# Designing a minibinder against mycothiol-dependent maleylpyruvate isomerase

The target is mycothiol-dependent maleylpyruvate isomerase from Micrococcales, or possibly one domain of it.

Target sequence: MVARHDLVTDPDLRLALLLARRGTSHFGRKLNELRDVDLDGPSRISGWSRRHVVAHAAYQARALVRLAEAAGVESRMYPPPAAQDELIAFGATLAPQALRNLFAHSAVHLDVQWRDTTPETWRNTLVLPDGGELPLADTVWFRAHEVWIHAVDLDNGARFEELPGQIAEYCPPGGRRILACTDNGPAPMARP

Starting binder: MTFYIDTEGYSPEVILFEIMLDLFEEYYFRGGSLTPKKAYDLLRNGRVDEEDGNLILKVEEFSFVIPPEVAEEFRKFLEEKLGKDFSR

Predicted complex (target, then binder):
């Protein structure tokens, strides 16, 4: 059965959804081009293998699903940094095919969650661990940025200069505040 | 405490990821933490029951309900991953 169209009418959010979906496909293509043995190699994130980058991208999708499910109830369900580190470390131990499946399934689950999110829910705000506030809709921009940036982090030919302009303007290369705020990996300054 | 695992379209690896997510988060929210090694040790010390075709994975005070359509596949995957026979 074909899924219904997103319930979103806001042009900025629709653009974010499009860019997140294209970025997910872009990340997926760069991941698919890697051989299983290449996954053990270093990523562009200091201290992380490519396995860690993939596990992080997958965990993030699951975390964003939980945020969307909990929107309007309680945003404190977002995991603390140590729990994120443990999950990323676990994901990095998976066999190559399992890790690839984890990313693919997590990304699809997030996309479905967004398609099912109501306009009322999109207007809710979330409280970040640093005390800042983020409209739920901004998590789509956050994800779009993350998948495009992490495609570069895979160190398989994608470059920062190739980012869509809207992504580059939202989160300039090498200085992403969101990455530092989420504690999901090395600060942007650790990238080459 | 009981978790009902969403298995729509998920492989056994993703189901295990969901269980790990729940375990790590619950330990952290209760003031503790787990490493992957400790989490695997907890799973190895856990047990499996069946109710109405569901696989019920019991780990300390936690129960994870895996629905019938994926229960056998997940059980086999988990036994191989842990090196354990839950049928005993």
């Amino acid at each position: 059965m074909v899924a219904r169209h997103d319930l979103v009418t806001d042009p900025d959010l629709r653009l974010a959804l499009l860019l997140a979906r294209r970025g997910t496909s872009h990340f997926g293509r760069k991941l698919n081009e890697l051989r299983d043995v290449d996954l053990d190699g270093p990523s562009r994130i200091s201290g992380w293998s490519r396995r860690h980058v993939v596990a992080h991208a997958a965990y993030q999708a699951r975390a964003l699903v939980r945020l969307a499910e909990a929107a309007g109830v309680e945003s404190r369900m977002y995991p603390p940094p140590a729990a994120q580190d443990e999950l990323i470390a676990f994901g990095a131990t998976l066999a190559p095919q399992a890790l690839r499946n984890l990313f693919a399934h997590s990304a699809v689950h997030l996309d479905v969650q967004w398609r099912d999110t109501t306009p009322e829910t999109w207007r809710n705000t979330l409280v970040l661990p640093d005390g800042g506030e983020l409209p739920l809709a901004d998590t789509v921009w956050f994800r779009a940025h993350e998948v495009w940036i992490h495609a570069v982090d895979l160190d398989n030919g994608a470059r920062f200069e190739e980012l869509p302009g809207q992504i580059a303007e939202y989160c300039p290369p090498g200085g992403r505040r969101i990455l530092a705020c989420t504690d999901n990996g090395p600060a942007p300054m650790a990238r080459p | 405490m009981t978790f009902y695992i969403d298995t729509e379209g998920y492989s056994p690896e993703v189901i295990l990821f969901e269980i790990m997510l729940d375990l790590f988060e619950e330990y952290y929210f209760r003031g503790g933490s787990l490493t992957p090694k400790k989490a695997y040790d907890l799973l190895r010390n856990g047990r499996v029951d069946e109710e109405d075709g569901n696989l019920i994975l019991k780990v300390e005070e936690f129960s994870f309900v895996i629905p019938p359509e994926v229960a056998e596949e997940f059980r086999k995957f988990l036994e191989e991953k842990l090196g354990k026979d839950f049928s005993r």

Nothing here is measured in a lab: every structure and outcome is a computed prediction.

## The binder's first helix

The first design, V14A + F17R + Y28F, ranks far lower than the starting binder. All three swaps lie in helix 1, where V14 rests against target L102 and H105, F17 sits among target Y59, R62, L87, F90 and L102, and Y28 meets target P80 and A82. The variant has no reliable pose. Putting a charge into the largely hydrophobic site of F17 is a plausible cause, though the swaps cannot be separated.

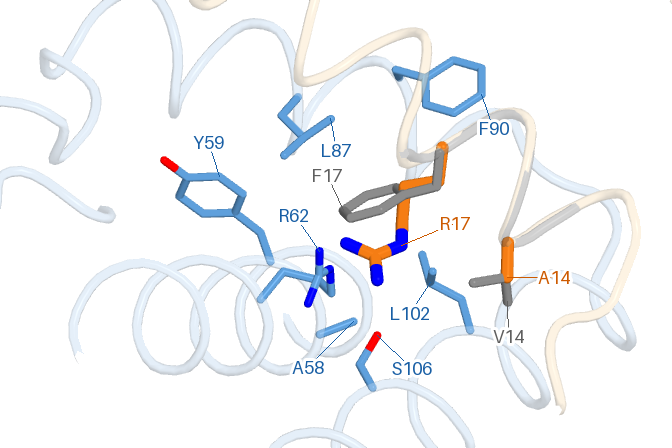
F17R and V14A, overlaid on the earlier pose near target Y59, F90 and L102, with old side chains gray, new ones orange and target residues blue. The close-ups each come from a single predicted structure, whose polar contacts are dashed; a bond that most other predictions lack is treated as absent in the text.

G9N + F17E + Y28V also underperforms badly in silico, so the starting binder remains the current lead. Binder G9 only grazes target H105, while valine removes the ring that lay against target P80. Again no dependable pose emerges. Glutamate at 17 might pair with target R62, but would probably pay heavily for burial among nonpolar side chains.

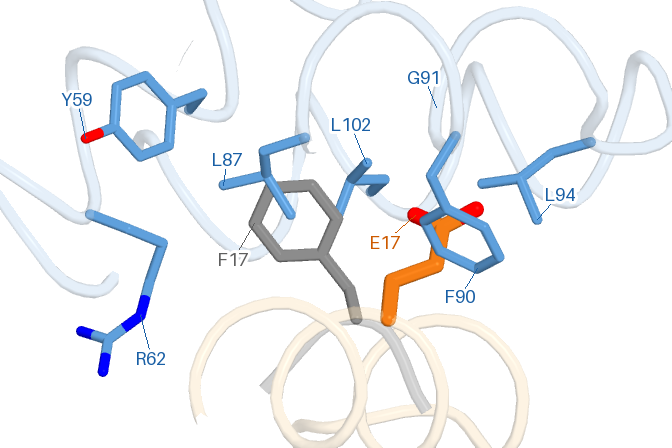
F17E overlaid on the earlier pose, with target R62, L87, F90 and L102.

E18R alone is predicted to bind more weakly. Binder E18 forms a salt bridge with target R62, and the swap replaces that attraction with like charges. The new pose is uncertain, but repulsion is a reasonable inference.

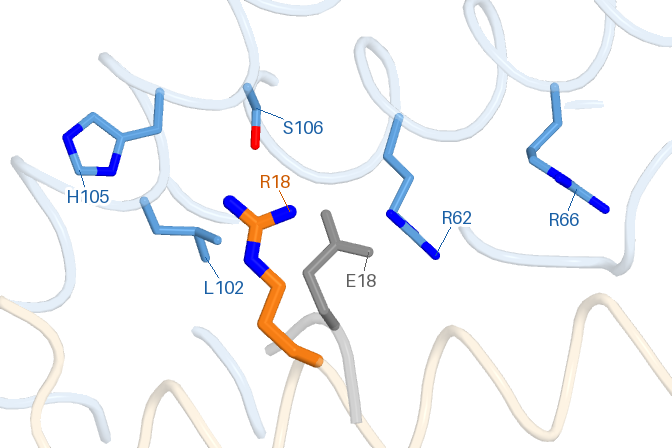
E18R beside target R62, R66 and H105.

## Helix 2 and the surface around target F90

P36L ranks higher and becomes the current lead. In binder helix 2, proline touches target A89 and F90. Leucine keeps the F90 contact and adds a backbone hydrogen bond to target E86, perhaps because it has the amide hydrogen that proline lacks. Helix 1 also adjusts: binder F24 gains target A83 and Y28 gains target P79, while a few contacts of binder V14, F17 and L21 lapse.

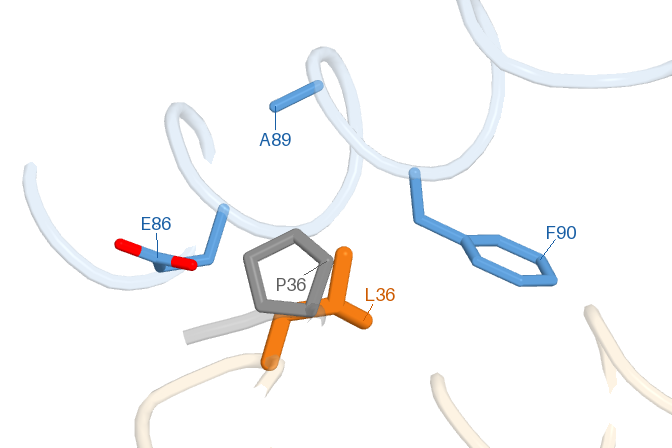
P36L with target E86, A89 and F90.

The calculation strongly disfavors V14Y + F17Y + L21Q. In the current lead, V14 contacts target L102, F17 contacts target Y59, F90 and L102, and L21 lies against target Y59 and R66. The swaps add bulk at 14 and polar groups at all three positions, which may spoil the nonpolar packing, but the variant cannot be placed reliably enough to tell.

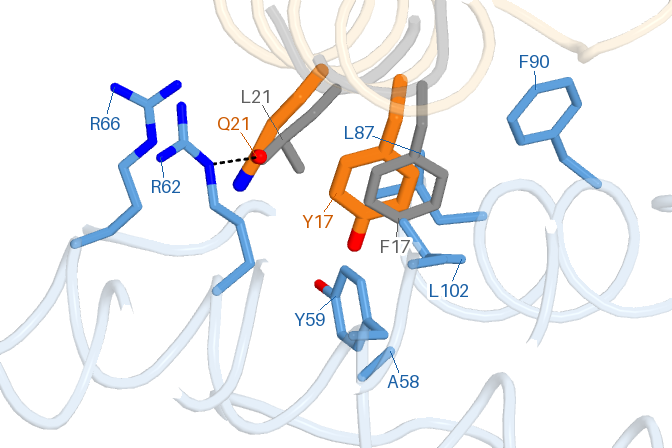
F17Y and L21Q near target Y59, R66, F90 and L102.

L36F is expected to hurt considerably. Leucine's contacts with target E86 and F90 give way to an unresolved pose. Phenylalanine has the same backbone and is also hydrophobic, so its larger, rigid ring is the likely problem.

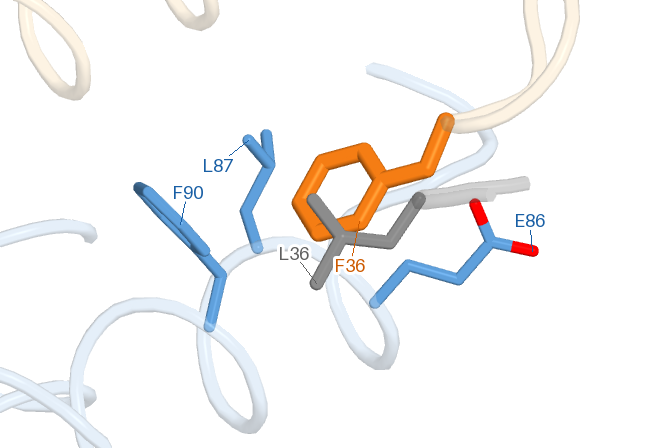
L36F beside target E86, L87 and F90.

## Along helix 1, between target H105 and P80

G9N + E13I + E18Q ranks far below the current lead. There, the backbone of G9 hydrogen-bonds to target H105, E13 lies against target L94 and A98, and E18 pairs with target R62. No trustworthy pose remains. Neutralizing position 18 removes a charge pair, which fits the E18R result, although either of the other swaps could contribute.

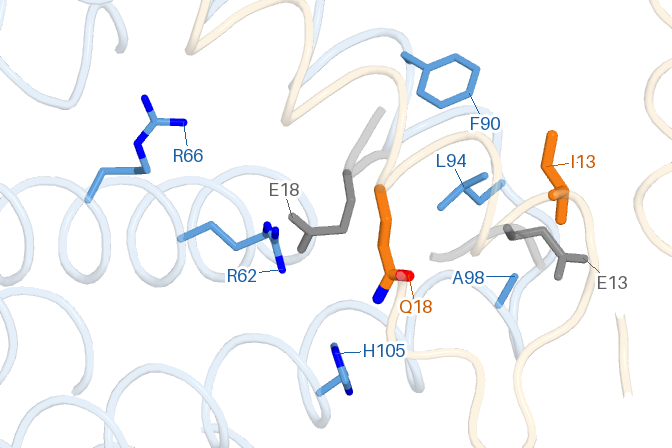
E13I and E18Q with target R62, L94 and A98.

F17W + E25D + F29L underperforms in silico. Tryptophan retains the contacts with target Y59, F90 and L102, reaches target R62 and hydrogen-bonds to the backbone of target L87. Binder D25 preserves the salt bridge to target R66, and position 29 trades target R76 for P79. However, binder V14, L21 and Y28 lose contact with target L102, R66 and P79, respectively. The bigger ring may gain local contacts at its neighbors' expense.

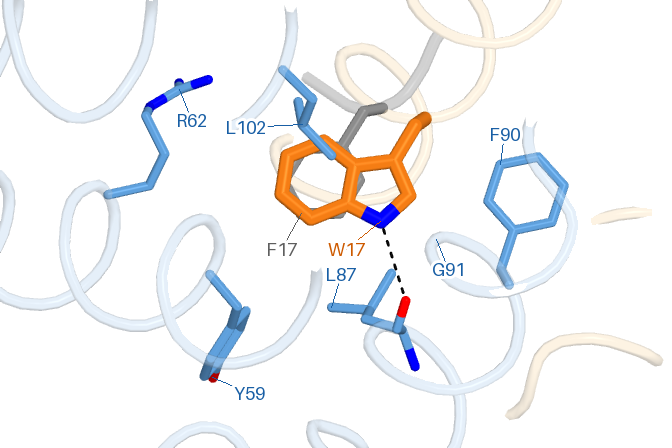
F17W among target Y59, R62, L87, F90 and L102.

P12L + L21A + Y28W is predicted to bind much more tightly, and all three swaps are carried forward. Position 12 has no lasting target contact before or after. Alanine at 21 touches target R62 and L87, where leucine touched Y59 and R66. Tryptophan at 28 keeps tyrosine's contacts along the target loop from M77 to P80 and adds A83.

Nearby, binder D22 gains a salt bridge to target R62, while binder E25 gives up its bridge to target R66 and hydrogen-bonds to target Y59. A smaller residue at 21 may let the helix settle closer, and a broad ring suits a proline-rich surface, but no swap can take the credit alone.

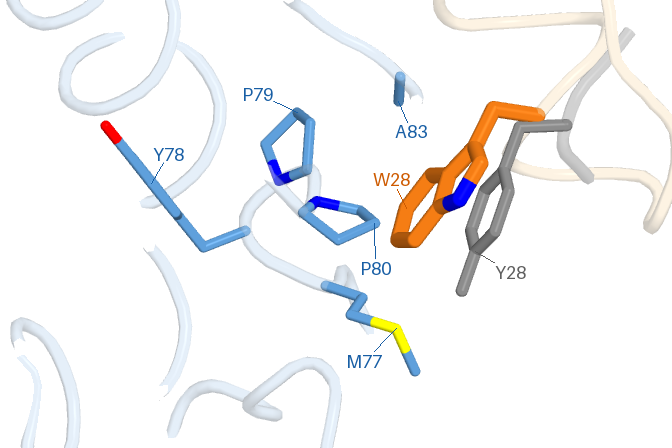
Y28W with target M77, Y78, P79, P80 and A83.

Y10S + F17V + Y40H ranks much lower than this new lead. Binder position 10 loses target H105, and position 40, in helix 2, loses its faint contact with target F90. F17 now lies against target L87, F90, G91 and L102, whereas valine keeps F90 and L102 and picks up L94. It probably fills the site less well despite being hydrophobic.

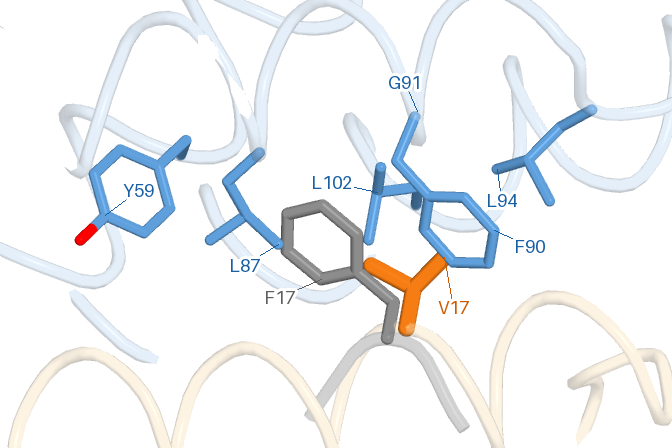
F17V among target L87, F90, G91, L94 and L102.

S11M + E13V + F17M is disfavored by the calculation. Binder position 11 loses its marginal contacts with target A98 and N101. Valine at 13 touches target A98 and L102 but lacks glutamate's hydrogen bond to the backbone of target A95. Methionine at 17 keeps target L102 but leaves L87, F90 and G91 for A58, Y59 and R62. The whole pose shifts, perhaps because a flexible chain holds the helix less precisely than a ring.

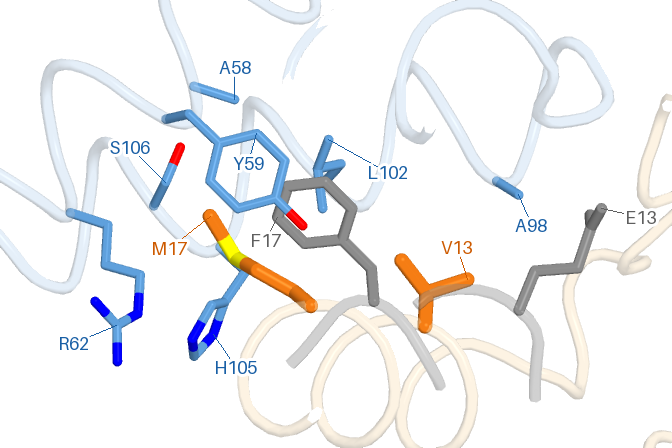
F17M and E13V with target Y59, R62, A98 and L102.

L16E + F17L + F24N is predicted to bind far more weakly. Binder L16 and F17 both lean on target F90, and binder F24 lies against target E86. The variant has no convincing pose. Two nonpolar side chains become polar while the ring at 17 disappears, so erosion of the hydrophobic face is a likely explanation.

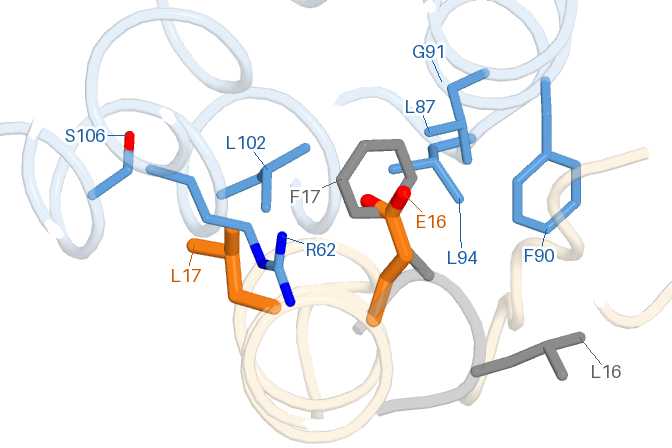
F17L and L16E overlaid on the earlier pose, near target L87, F90 and L102.

## The target's arginines, its proline-rich loop and the site near F90

E25Q ranks lower. Binder E25 forms salt bridges with target R62 and R76 and a hydrogen bond with target Y59. Glutamine makes none of these and instead rests against target A63, R66 and P79. Binder E26 picks up target R76, apparently without making up the loss. Since the two side chains are similar in size, the negative charge seems to be what matters.

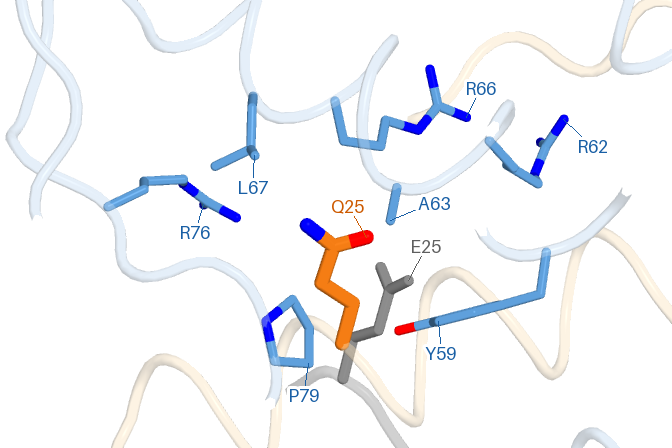
E25Q among target Y59, R62, R66 and R76.

E8N + Y10T + W28I ranks about level with the current lead and is not kept. Binder loop position 8 still skims target H105, and threonine at 10 preserves tyrosine's contact with it. Isoleucine at 28 holds target P80 and A83 but releases M77, Y78 and P79. New contacts, from binder F29 to target M77 and binder E26 to target R76, may compensate. Tryptophan therefore does not appear indispensable.

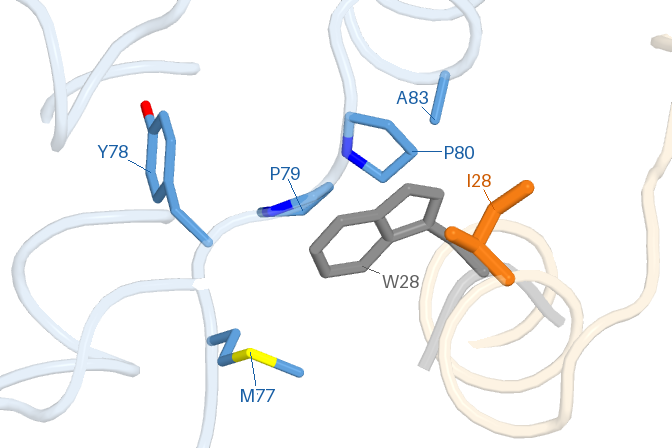
W28I beside target M77, Y78, P79, P80 and A83.

F17N on its own is expected to hurt severely. The ring that contacts target L87, F90, G91 and L102 becomes a small polar amide, and the pose is no longer well defined. With no accompanying swap, this is the clearest evidence that the site needs nonpolar bulk.

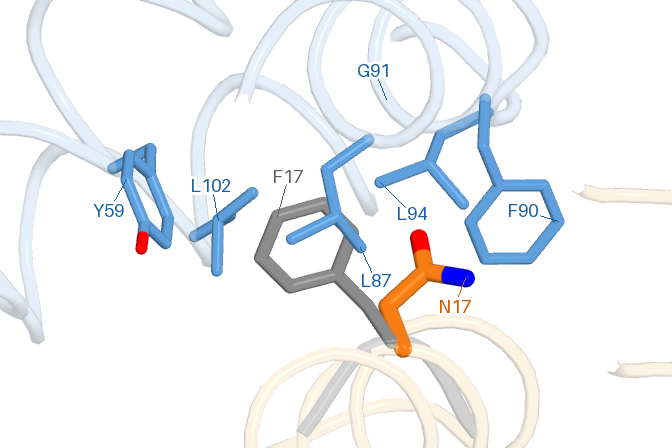
F17N overlaid on the earlier pose, with target L87, F90, G91 and L102.

A21D + D22E + W28V underperforms by a wide margin in silico. Binder D21 forms salt bridges with target R62 and R66, but position 22, lengthened to glutamate, loses its bridges to those same arginines. Binder E25 also loses target Y59 and R62 while gaining R66. Valine at 28 abandons the loop and touches only target A82. The new charge pairs seem to displace existing ones while packing is lost.

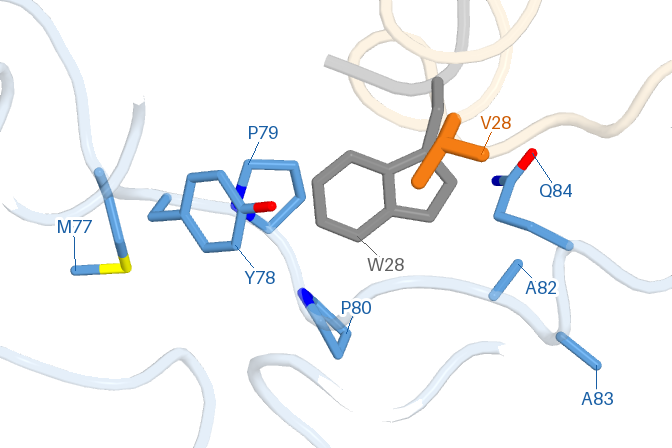
W28V near target P79, P80, A82 and A83.

I5E + F29S + I66V outperforms the current lead in silico and replaces it. Binder positions 5, in a loop, and 66, in a strand, have no persistent target contact in either form. F29 lay against target R76, whereas serine only brushes target M77. Binder F24 moves from target E86 to A83, binder E25 regains its salt bridge to target R66, and binder F17 and A21 lose target L87. These contacts do not clearly explain the gain.

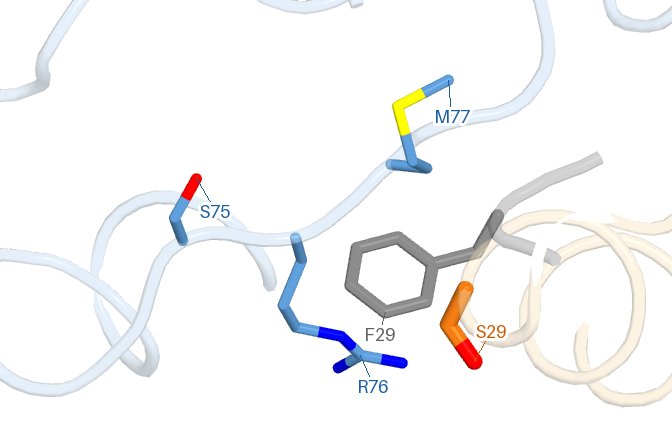
F29S with target S75, R76 and M77.

## The assembled interface

The best design carries I5E + P12L + L21A + Y28W + F29S + P36L + I66V. It ranks far higher than the starting binder, and its interface is predicted with confidence.

Final binder: MTFYEDTEGYSLEVILFEIMADLFEEYWSRGGSLTLKKAYDLLRNGRVDEEDGNLILKVEEFSFVVPPEVAEEFRKFLEEKLGKDFSR

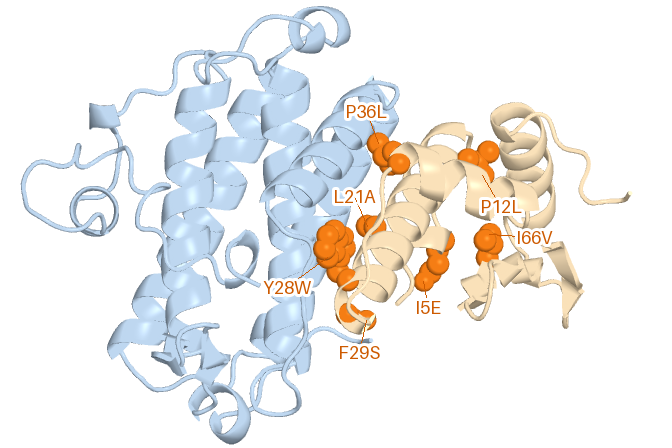
The final complex, with the target pale blue, the binder pale orange and side chains that differ from the start as orange spheres.

The predictions favor a hydrophobic face on helix 1, with binder L16, F17 and M20 gathered around target F90, V14 against target A98 and L102, and F24 against target A83 and L87. Phenylalanine is the preferred residue at 17. Every design replacing it ranks lower, although only asparagine is tested alone. In helix 2, position 36 favors leucine over both proline and phenylalanine.

Beside this face, the calculation favors acidic residues at binder positions 18, 22 and 25, opposite target R62 and R66, with single swaps supporting 18 and 25. Alanine at 21 and tryptophan at 28, against the target's proline-rich loop, arrive together in the largest gain, though a design with isoleucine at 28 does about as well.

The changes to avoid, by these predictions, are small polar or charged residues at 17, reversal of the charge at 18, loss of the charge at 25 and a phenylalanine ring at 36.